Q: The target is an S24 family peptidase: MTSEQYLLDGKTELVPYDGEVPPHDFALVVNGDSMLPLFEDKQIIFVNKTKDVRSGQIVIADYDQQAYVKKLVKDENGCRLVSLNKQYKDLPINEEHETSIFGVVVL

The starting nanobody, numbered sequentially like the target, is: EVQLVESGGGLVQAGGSLGLSCSASGLAVSDATMGWYRQAPGKQREFVARIINTGITVYADTVKGRFTISRDNAKNTVYLQMNSLKPEDTAVYYCSSRLFFGPKYWGQGTLVTVSS

Structure prediction before any mutation:
């Protein structure tokens, strides 16, 4: 049995987990539906802590002191964090919003 | 204790260039979001440039194409290269840093004066 410490909207909690896990640095409990249909609310996801991230990867980001699970997109229109659930607006990475990327979700 | 020390400010002619440095201690610049801000007399402090922990850079529209933010992780130092300087670039320039979910730290500032 493995217990993992998770980040949830800038908070951490310890959650028991019974199972085989992929190689990862830490795990998260998803809060909300912004990444449907890929991740459901309360789903446990696994993350590699890295600064080497590419467009199209699902990342854990600090965006104005709030934690998000989003897709990083870099293209001719700029850099932004995108929800797979299209009811949510993109989060632009620009001068108005302080951002850092904590790691990449293991799929 | 986090400390940020700016250097490289001075007097420069319009059209000239100047490089600023920000030496950090108490954190690794490679782990932080680092930034440059400036404050002209009688104005609010304004954003100039930012480099986030992944190396993505962001610039204020007023400096795009003229200023470049960079870092040297081995020297734990962030730079602002300022080219094609204008009198309206005259300000005290501040270095900033923020770790993931951490507080924001500021340097003491370095004065840049651009004469016509």
């Amino acid at each position: 049995m493995t217990s993992e410490q998770y980040l949830l909207d800038g908070k951490t909690e310890l959650v028991p987990y019974d199972g085989e896990v992929p190689p990862h640095d830490f795990a998260l409990v998803v809060n909300g539906d912004s990444m449907l249909p890929l991740f459901e609310d309360k789903q446990i996801i696994f993350v590699n802590k890295t600064k080497d991230v590419r467009s199209g990867q699902i990342v854990i980001a600090d965006y104005d002191q709030q934690a998000y699970v989003k897709k990083l997109v870099k293209d001719e229109n700029g850099c932004r964090l995108v929800s797979l659930n299209k009811q949510y607006k993109d989060l632009p990475i620009n001068e108005e919003h302080e951002t850092s990327i904590f790691g990449v979700v293991v799929l | 204790e986090v400390q940020l020390v700016e250097s490289g400010g001075g007097l420069v002619q319009a059209g000239g260039s100047l490089g600023l440095s920000c030496s950090a201690s108490g954190l690794a610049v490679s782990d932080a979001t680092m930034g440059w801000y400036r404050q002209a007399p009688g104005k609010q402090r304004e954003f100039v440039a930012r480099i986030i922990n992944t190396g993505i850079t962001v610039y204020a529209d007023t400096v795009k194409g003229r200023f470049t933010i960079s870092r040297d992780n081995a020297k734990n130092t962030v730079y602002l290269q300022m080219n094609s300087l204008k009198p309206e670039d005259t300000a005290v320039y501040y270095c900033s840093s923020r770790l993931f979910f951490g507080p924001k730290y500021w340097g003491q500032g370095t004065l840049v004066t651009v004469s016509s």

Every structure and effect on binding here comes from computation, not experiment.

What happens with S to T at position 30, D to S at position 31 and G to Y at position 102 of the binder?

A: The mutant ranks far lower and has no reliable pose. In CDR1, D31 originally forms a salt bridge with target K51, which S30 only grazes, while G102 in CDR3 brushes target Q65. Lost charge or added bulk could be responsible, but the three mutations cannot be separated.

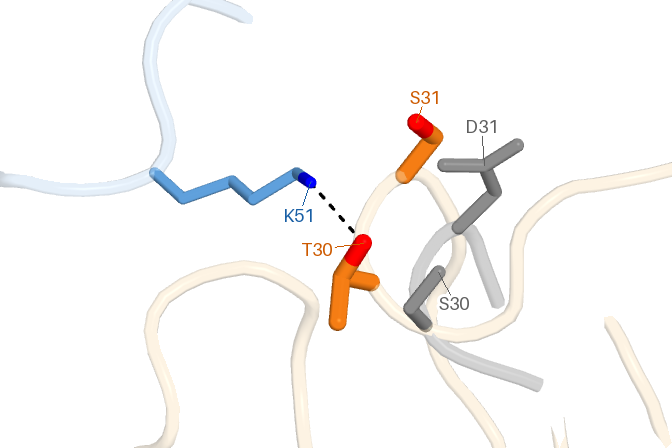
S to T at position 30 and D to S at position 31 near target K51, with old side chains gray, new ones orange and target residues blue. Here and below, any dashes link polar atoms that lie close in one sampled model; some don't hold up in repeat predictions, and the text doesn't count them.

Q: What about T to F at position 33, in CDR1?

A: Predicted affinity falls sharply. T33 hydrogen-bonds to the backbone of target T99, and with F the binder cannot be placed confidently. The ring lacks a hydroxyl and is probably too large to sit against that strand.

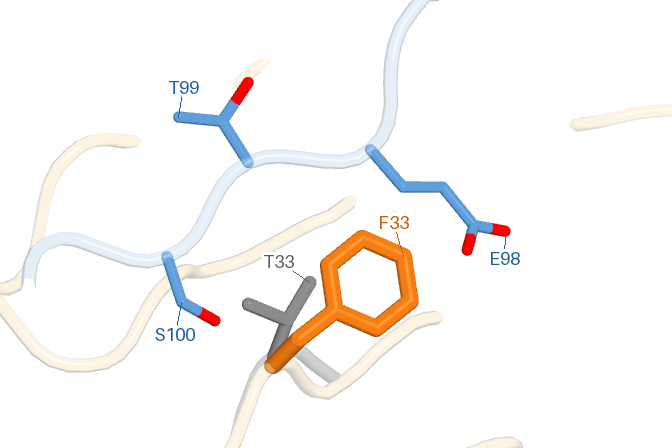
T to F at position 33, beside target E98, T99 and S100.

Q: And F to N at position 101, in CDR3?

A: Predicted binding is much weaker. F101 lies against target D62, Q65, Q66 and A67, and its backbone hydrogen-bonds to D62. No convincing pose remains, perhaps because small, polar N cannot cover that surface.

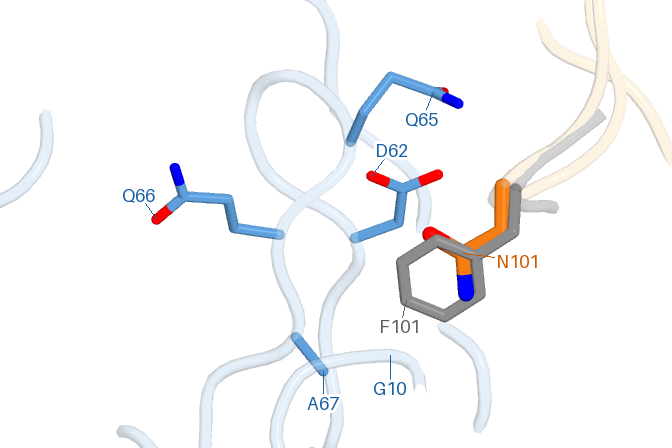
F to N at position 101, overlaid on the earlier pose near target D62 and Q65.

Q: How about T to Y at position 54, F to V at position 100 and F to V at position 101?

A: This ranks far lower, without a dependable pose. T54 in CDR2 nestles against target K51, V53 and I101, and F100 in CDR3 against target D62 and F102. Y may crowd the first site, while the valines may leave too little CDR3 packing.

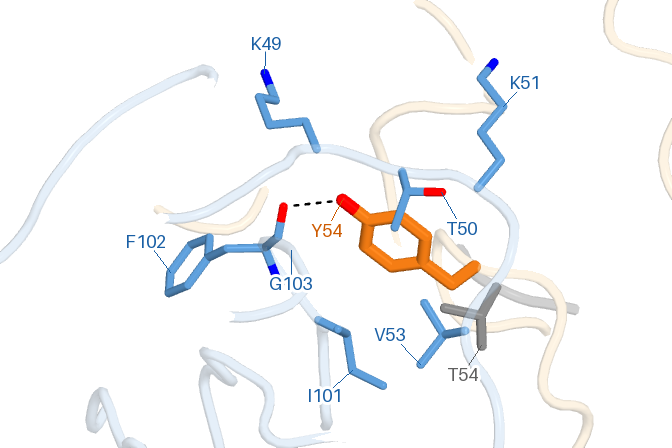
T to Y at position 54, near target K51, V53 and I101.

Q: What does R to N at position 98 do in CDR3?

A: Predicted affinity falls. Binder R98 hydrogen-bonds to target Q65 and forms a salt bridge with target E98, which the short, neutral N hardly reaches. Binder Y37 gains a hydrogen bond and R50 a salt bridge to that glutamate, apparently without making up the loss.

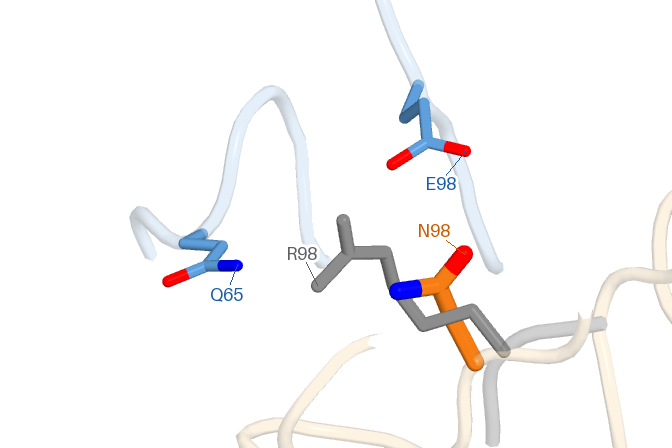
R to N at position 98, with target Q65 and E98.

Q: And T to I at position 33, F to M at position 100 and F to S at position 101?

A: The ranking is far lower, and the pose is uncertain. The binder gives up the hydroxyl near target T99 and both rings around target D62, any of which could matter.

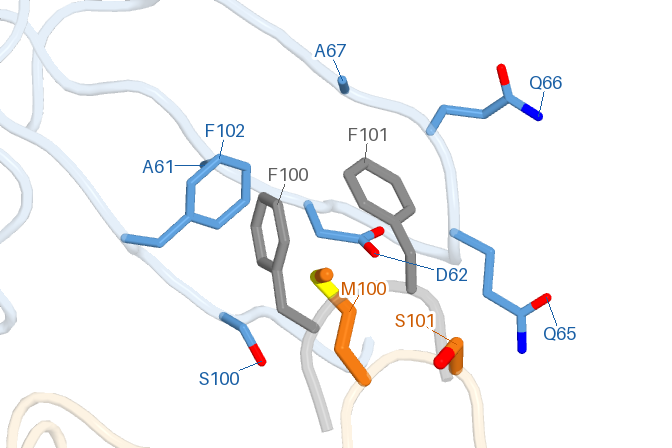
F to M at position 100 and F to S at position 101, near target D62, Q65 and F102.

Q: What about F to Y at position 100?

A: It ranks higher and becomes the best design so far. The ring stays against target F102 and trades target D62 for S100. Binder I52 and N53 gain packing with target T99 and I101 respectively, and the binder's F101 backbone bonds to target Q65, suggesting a snugger overall fit.

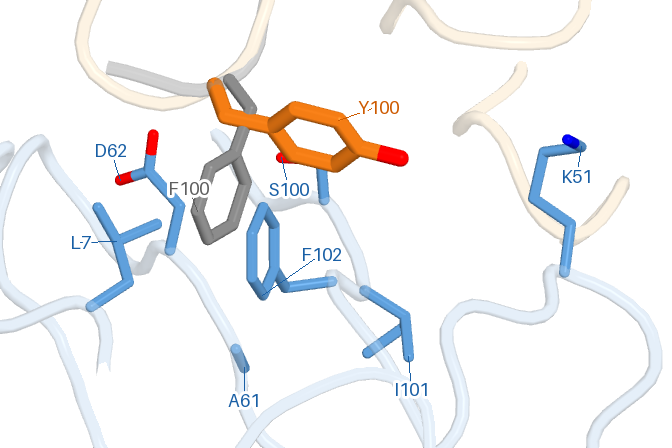
F to Y at position 100, near target D62, S100 and F102.

Q: From there, what follows N to H at position 53, R to Y at position 98 and K to N at position 104?

A: Predicted binding is far weaker, with no trustworthy pose. Beforehand, N53 in CDR2 bonds to the backbone of target I101, and CDR3's R98 and K104 both pair with target E98. Removing two positive charges plausibly hurts, though H53 may contribute.

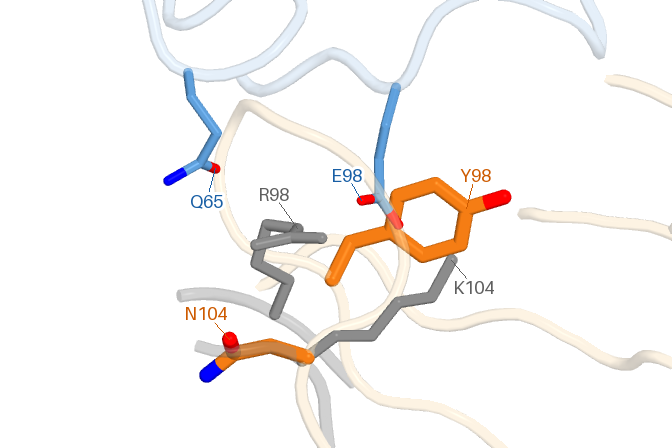
R to Y at position 98 and K to N at position 104, overlaid on the earlier pose by target Q65 and E98.

Q: And N to D at position 53 alone?

A: That ranks lower. D keeps the hydrogen bond to target I101 but stops touching target K51. A charge at the interface may be costly when it finds no partner.

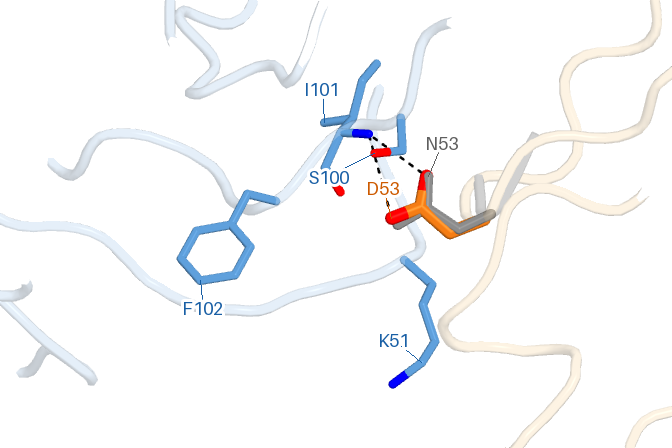
N to D at position 53, near target K51, S100 and I101.

Q: How does V to T at position 58, in CDR2, fare?

A: Predicted affinity falls steeply, and no clear pose emerges. V58 rests on target I93, N94 and E95. T has nearly the same shape, so the likely problem is a hydroxyl where the contact favors a methyl.

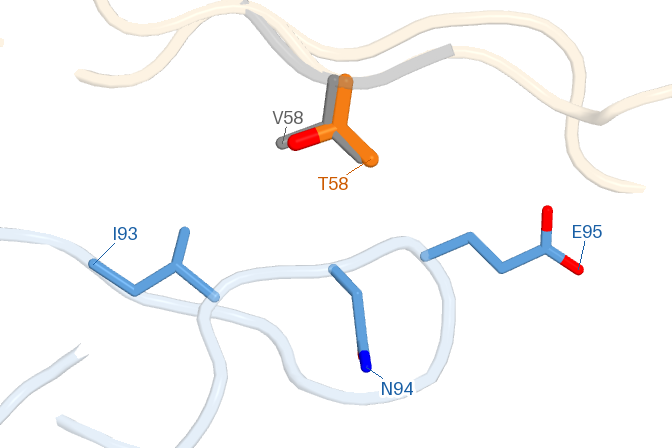
V to T at position 58, against target I93, N94 and E95.

Q: What about T to V at position 33, Y to F at position 100 and F to Y at position 101?

A: The mutant ranks lower. V33 touches target S100 but loses the bond to T99, and F100 contacts target D62 instead of S100 and F102. Y101 bonds to the backbone of target A67 but loses its own backbone bonds to D62 and Q65. These losses seem to outweigh the gains, which include a bond from binder S30 to target K51.

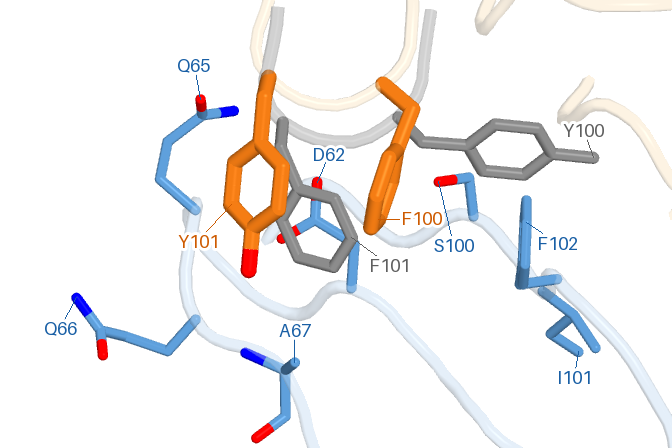
F to Y at position 101 and Y to F at position 100, near target D62, Q65 and A67.

Q: And N to D at position 53, T to I at position 54 and Y to F at position 100?

A: Predicted binding is stronger, making this the best design so far. D53 now forms a salt bridge with target K51, while binder D31 loses its own. I54 offers more hydrophobic surface to target K51, V53 and I101, and F100 spreads across target I60, A61, D62, S100 and F102. Since D53 alone ranks lower, its value appears to depend on the accompanying mutations.

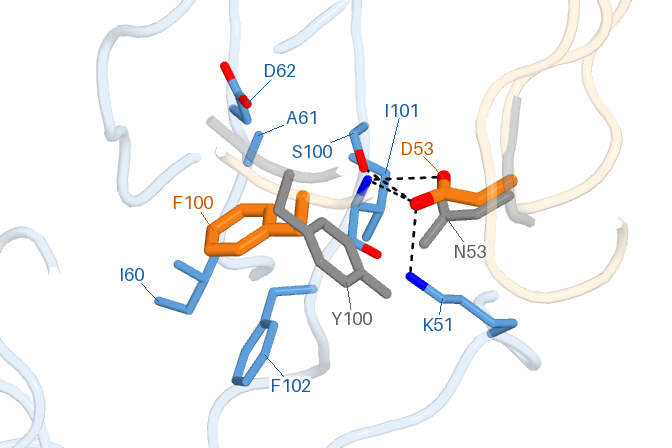
Y to F at position 100 and N to D at position 53, near target K51, D62 and F102.

Q: On that design, what about D to T at position 31, I to V at position 54 and I to V at position 56?

A: It ranks far lower. Position 31 still only skims target K51, and V54 keeps the same partners. In CDR2, V56 holds target C79 but loses K74 and I93. Thinner packing may contribute, though the contacts hardly explain so large a drop.

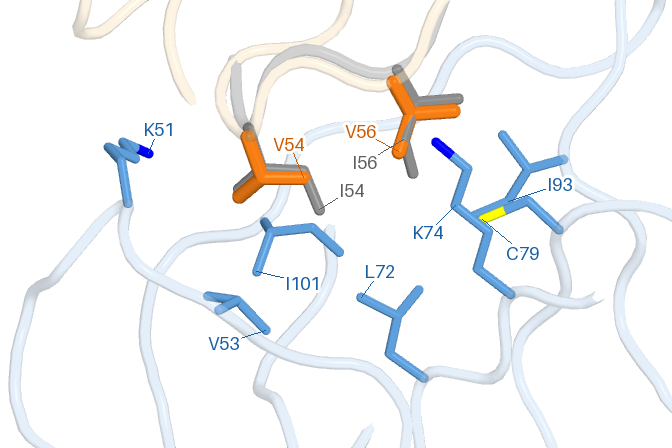
I to V at positions 54 and 56, near target V53, K74, C79 and I93.

Q: What does P to V at position 103 do?

A: The ranking is essentially unchanged, and the mutation is not kept. Neither side chain at this CDR3 position makes lasting contact with the target.

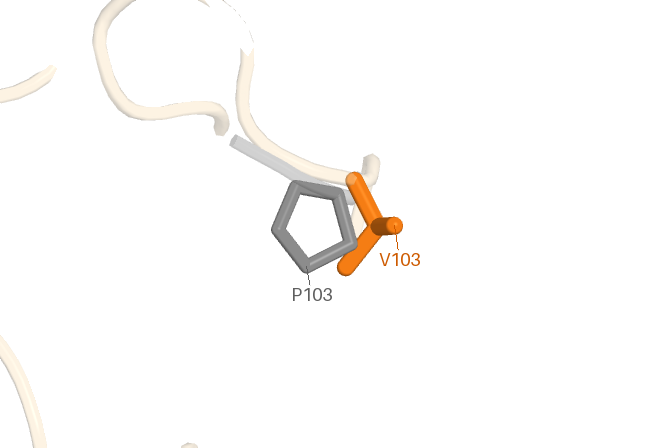
P to V at position 103, with no target residue close enough to draw.

Q: How about D to R at position 53, I to L at position 54 and F to L at position 101?

A: Predicted affinity falls a long way, leaving no credible pose. R replaces the partner of target K51 with a like charge, a plausible cause. The leucines also reshape side chains that meet target V53 and D62, so the blame is uncertain.

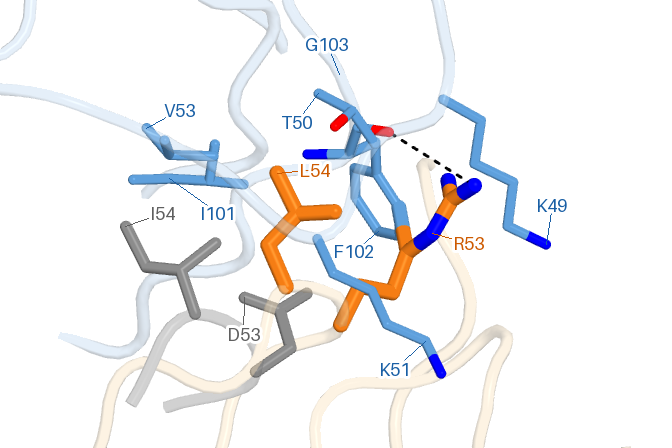
D to R at position 53 and I to L at position 54, near target K51, V53 and I101.

Q: And T to N at position 33, F to L at position 100 and K to Y at position 104?

A: Predicted binding is weaker. N33 keeps the bond to target T99 and adds others to E98 and S100. However, L100 misses target I60 and A61, Y104 swaps the salt bridge to target E98 for a hydrogen bond, and binder R50 lets go of target N94. The new bonds apparently cannot compensate.

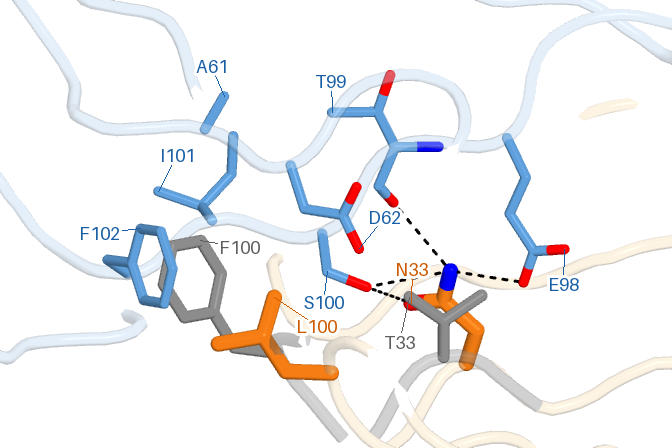
F to L at position 100 and T to N at position 33, near target D62, E98, T99 and F102.

Q: What comes of T to N at position 33, R to N at position 50 and D to V at position 53?

A: The mutant ranks far lower, and the pose shifts. CDR2 loses its salt bridges to target E98 and K51, and binder R98 loses its bridge too. N33 and N50 now bond to the target backbone at I101 and T99 respectively, suggesting that the charge pairs help align the binder along this strand.

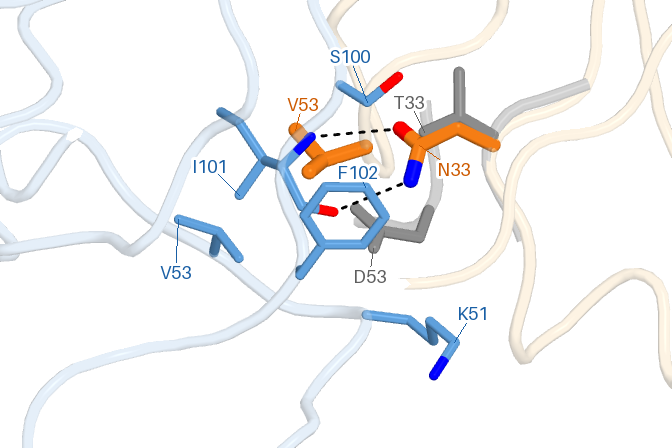
D to V at position 53 and T to N at position 33 near target K51 and I101, with the old binder overlaid on the new pose.

Q: And A to L at position 28, F to L at position 101 and P to V at position 103?

A: Predicted affinity rises, and all three are kept. L101 retains the backbone bond to target D62 and packing with D62, Q65 and Q66, though not A67, while binder F100 loses target S100. Neither L28 in CDR1 nor V103 touches the target steadily, and V103 alone is neutral. The contacts do not explain the gain.

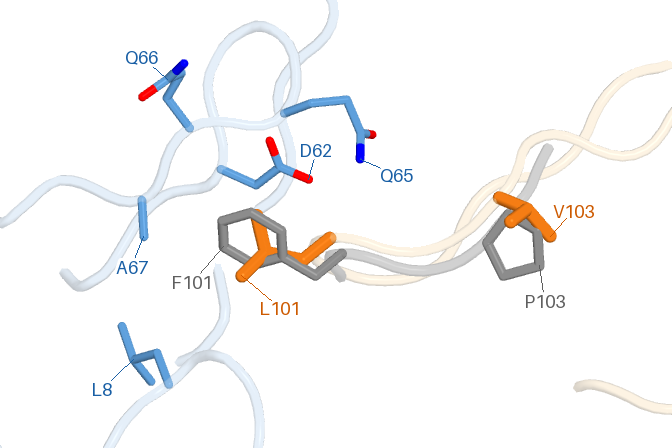
F to L at position 101 and P to V at position 103, with target D62, Q65 and Q66.

Q: Which design is best overall?

A: That one, which ranks far higher than the start and has a confidently predicted interface. It carries L28, D53, I54, L101 and V103: EVQLVESGGGLVQAGGSLGLSCSASGLLVSDATMGWYRQAPGKQREFVARIIDIGITVYADTVKGRFTISRDNAKNTVYLQMNSLKPEDTAVYYCSSRLFLGVKYWGQGTLVTVSS

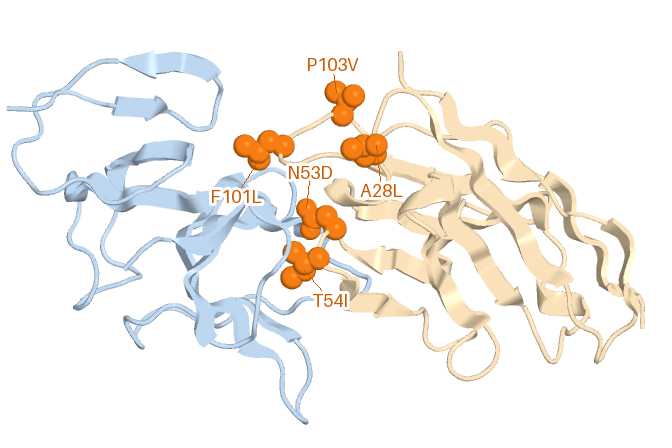
The final complex, with the target pale blue, the binder pale orange and side chains that differ from the start as orange spheres.

Q: So what does this target want from a binder?

A: The predictions favor small polar side chains at binder positions 33 and 53 that hydrogen-bond to the target backbone at T99 and I101. They also favor complementary charges: binder R50, R98 and K104 around target E98, and D53 against target K51, though D53 ranks higher only alongside I54 and F100.

For packing, they favor hydrophobic I54, I56 and V58 in CDR2, an aromatic ring at position 100 against target F102, and F or L at position 101 beside target D62 and Q65.

Single mutations argue against a bulky ring at binder position 33, polar T at 58, and N at 98 or 101. Combined mutations suggest, less firmly, avoiding a positive charge at 53, shorter side chains at 54 and 56, and loss of charge at 50 or 104.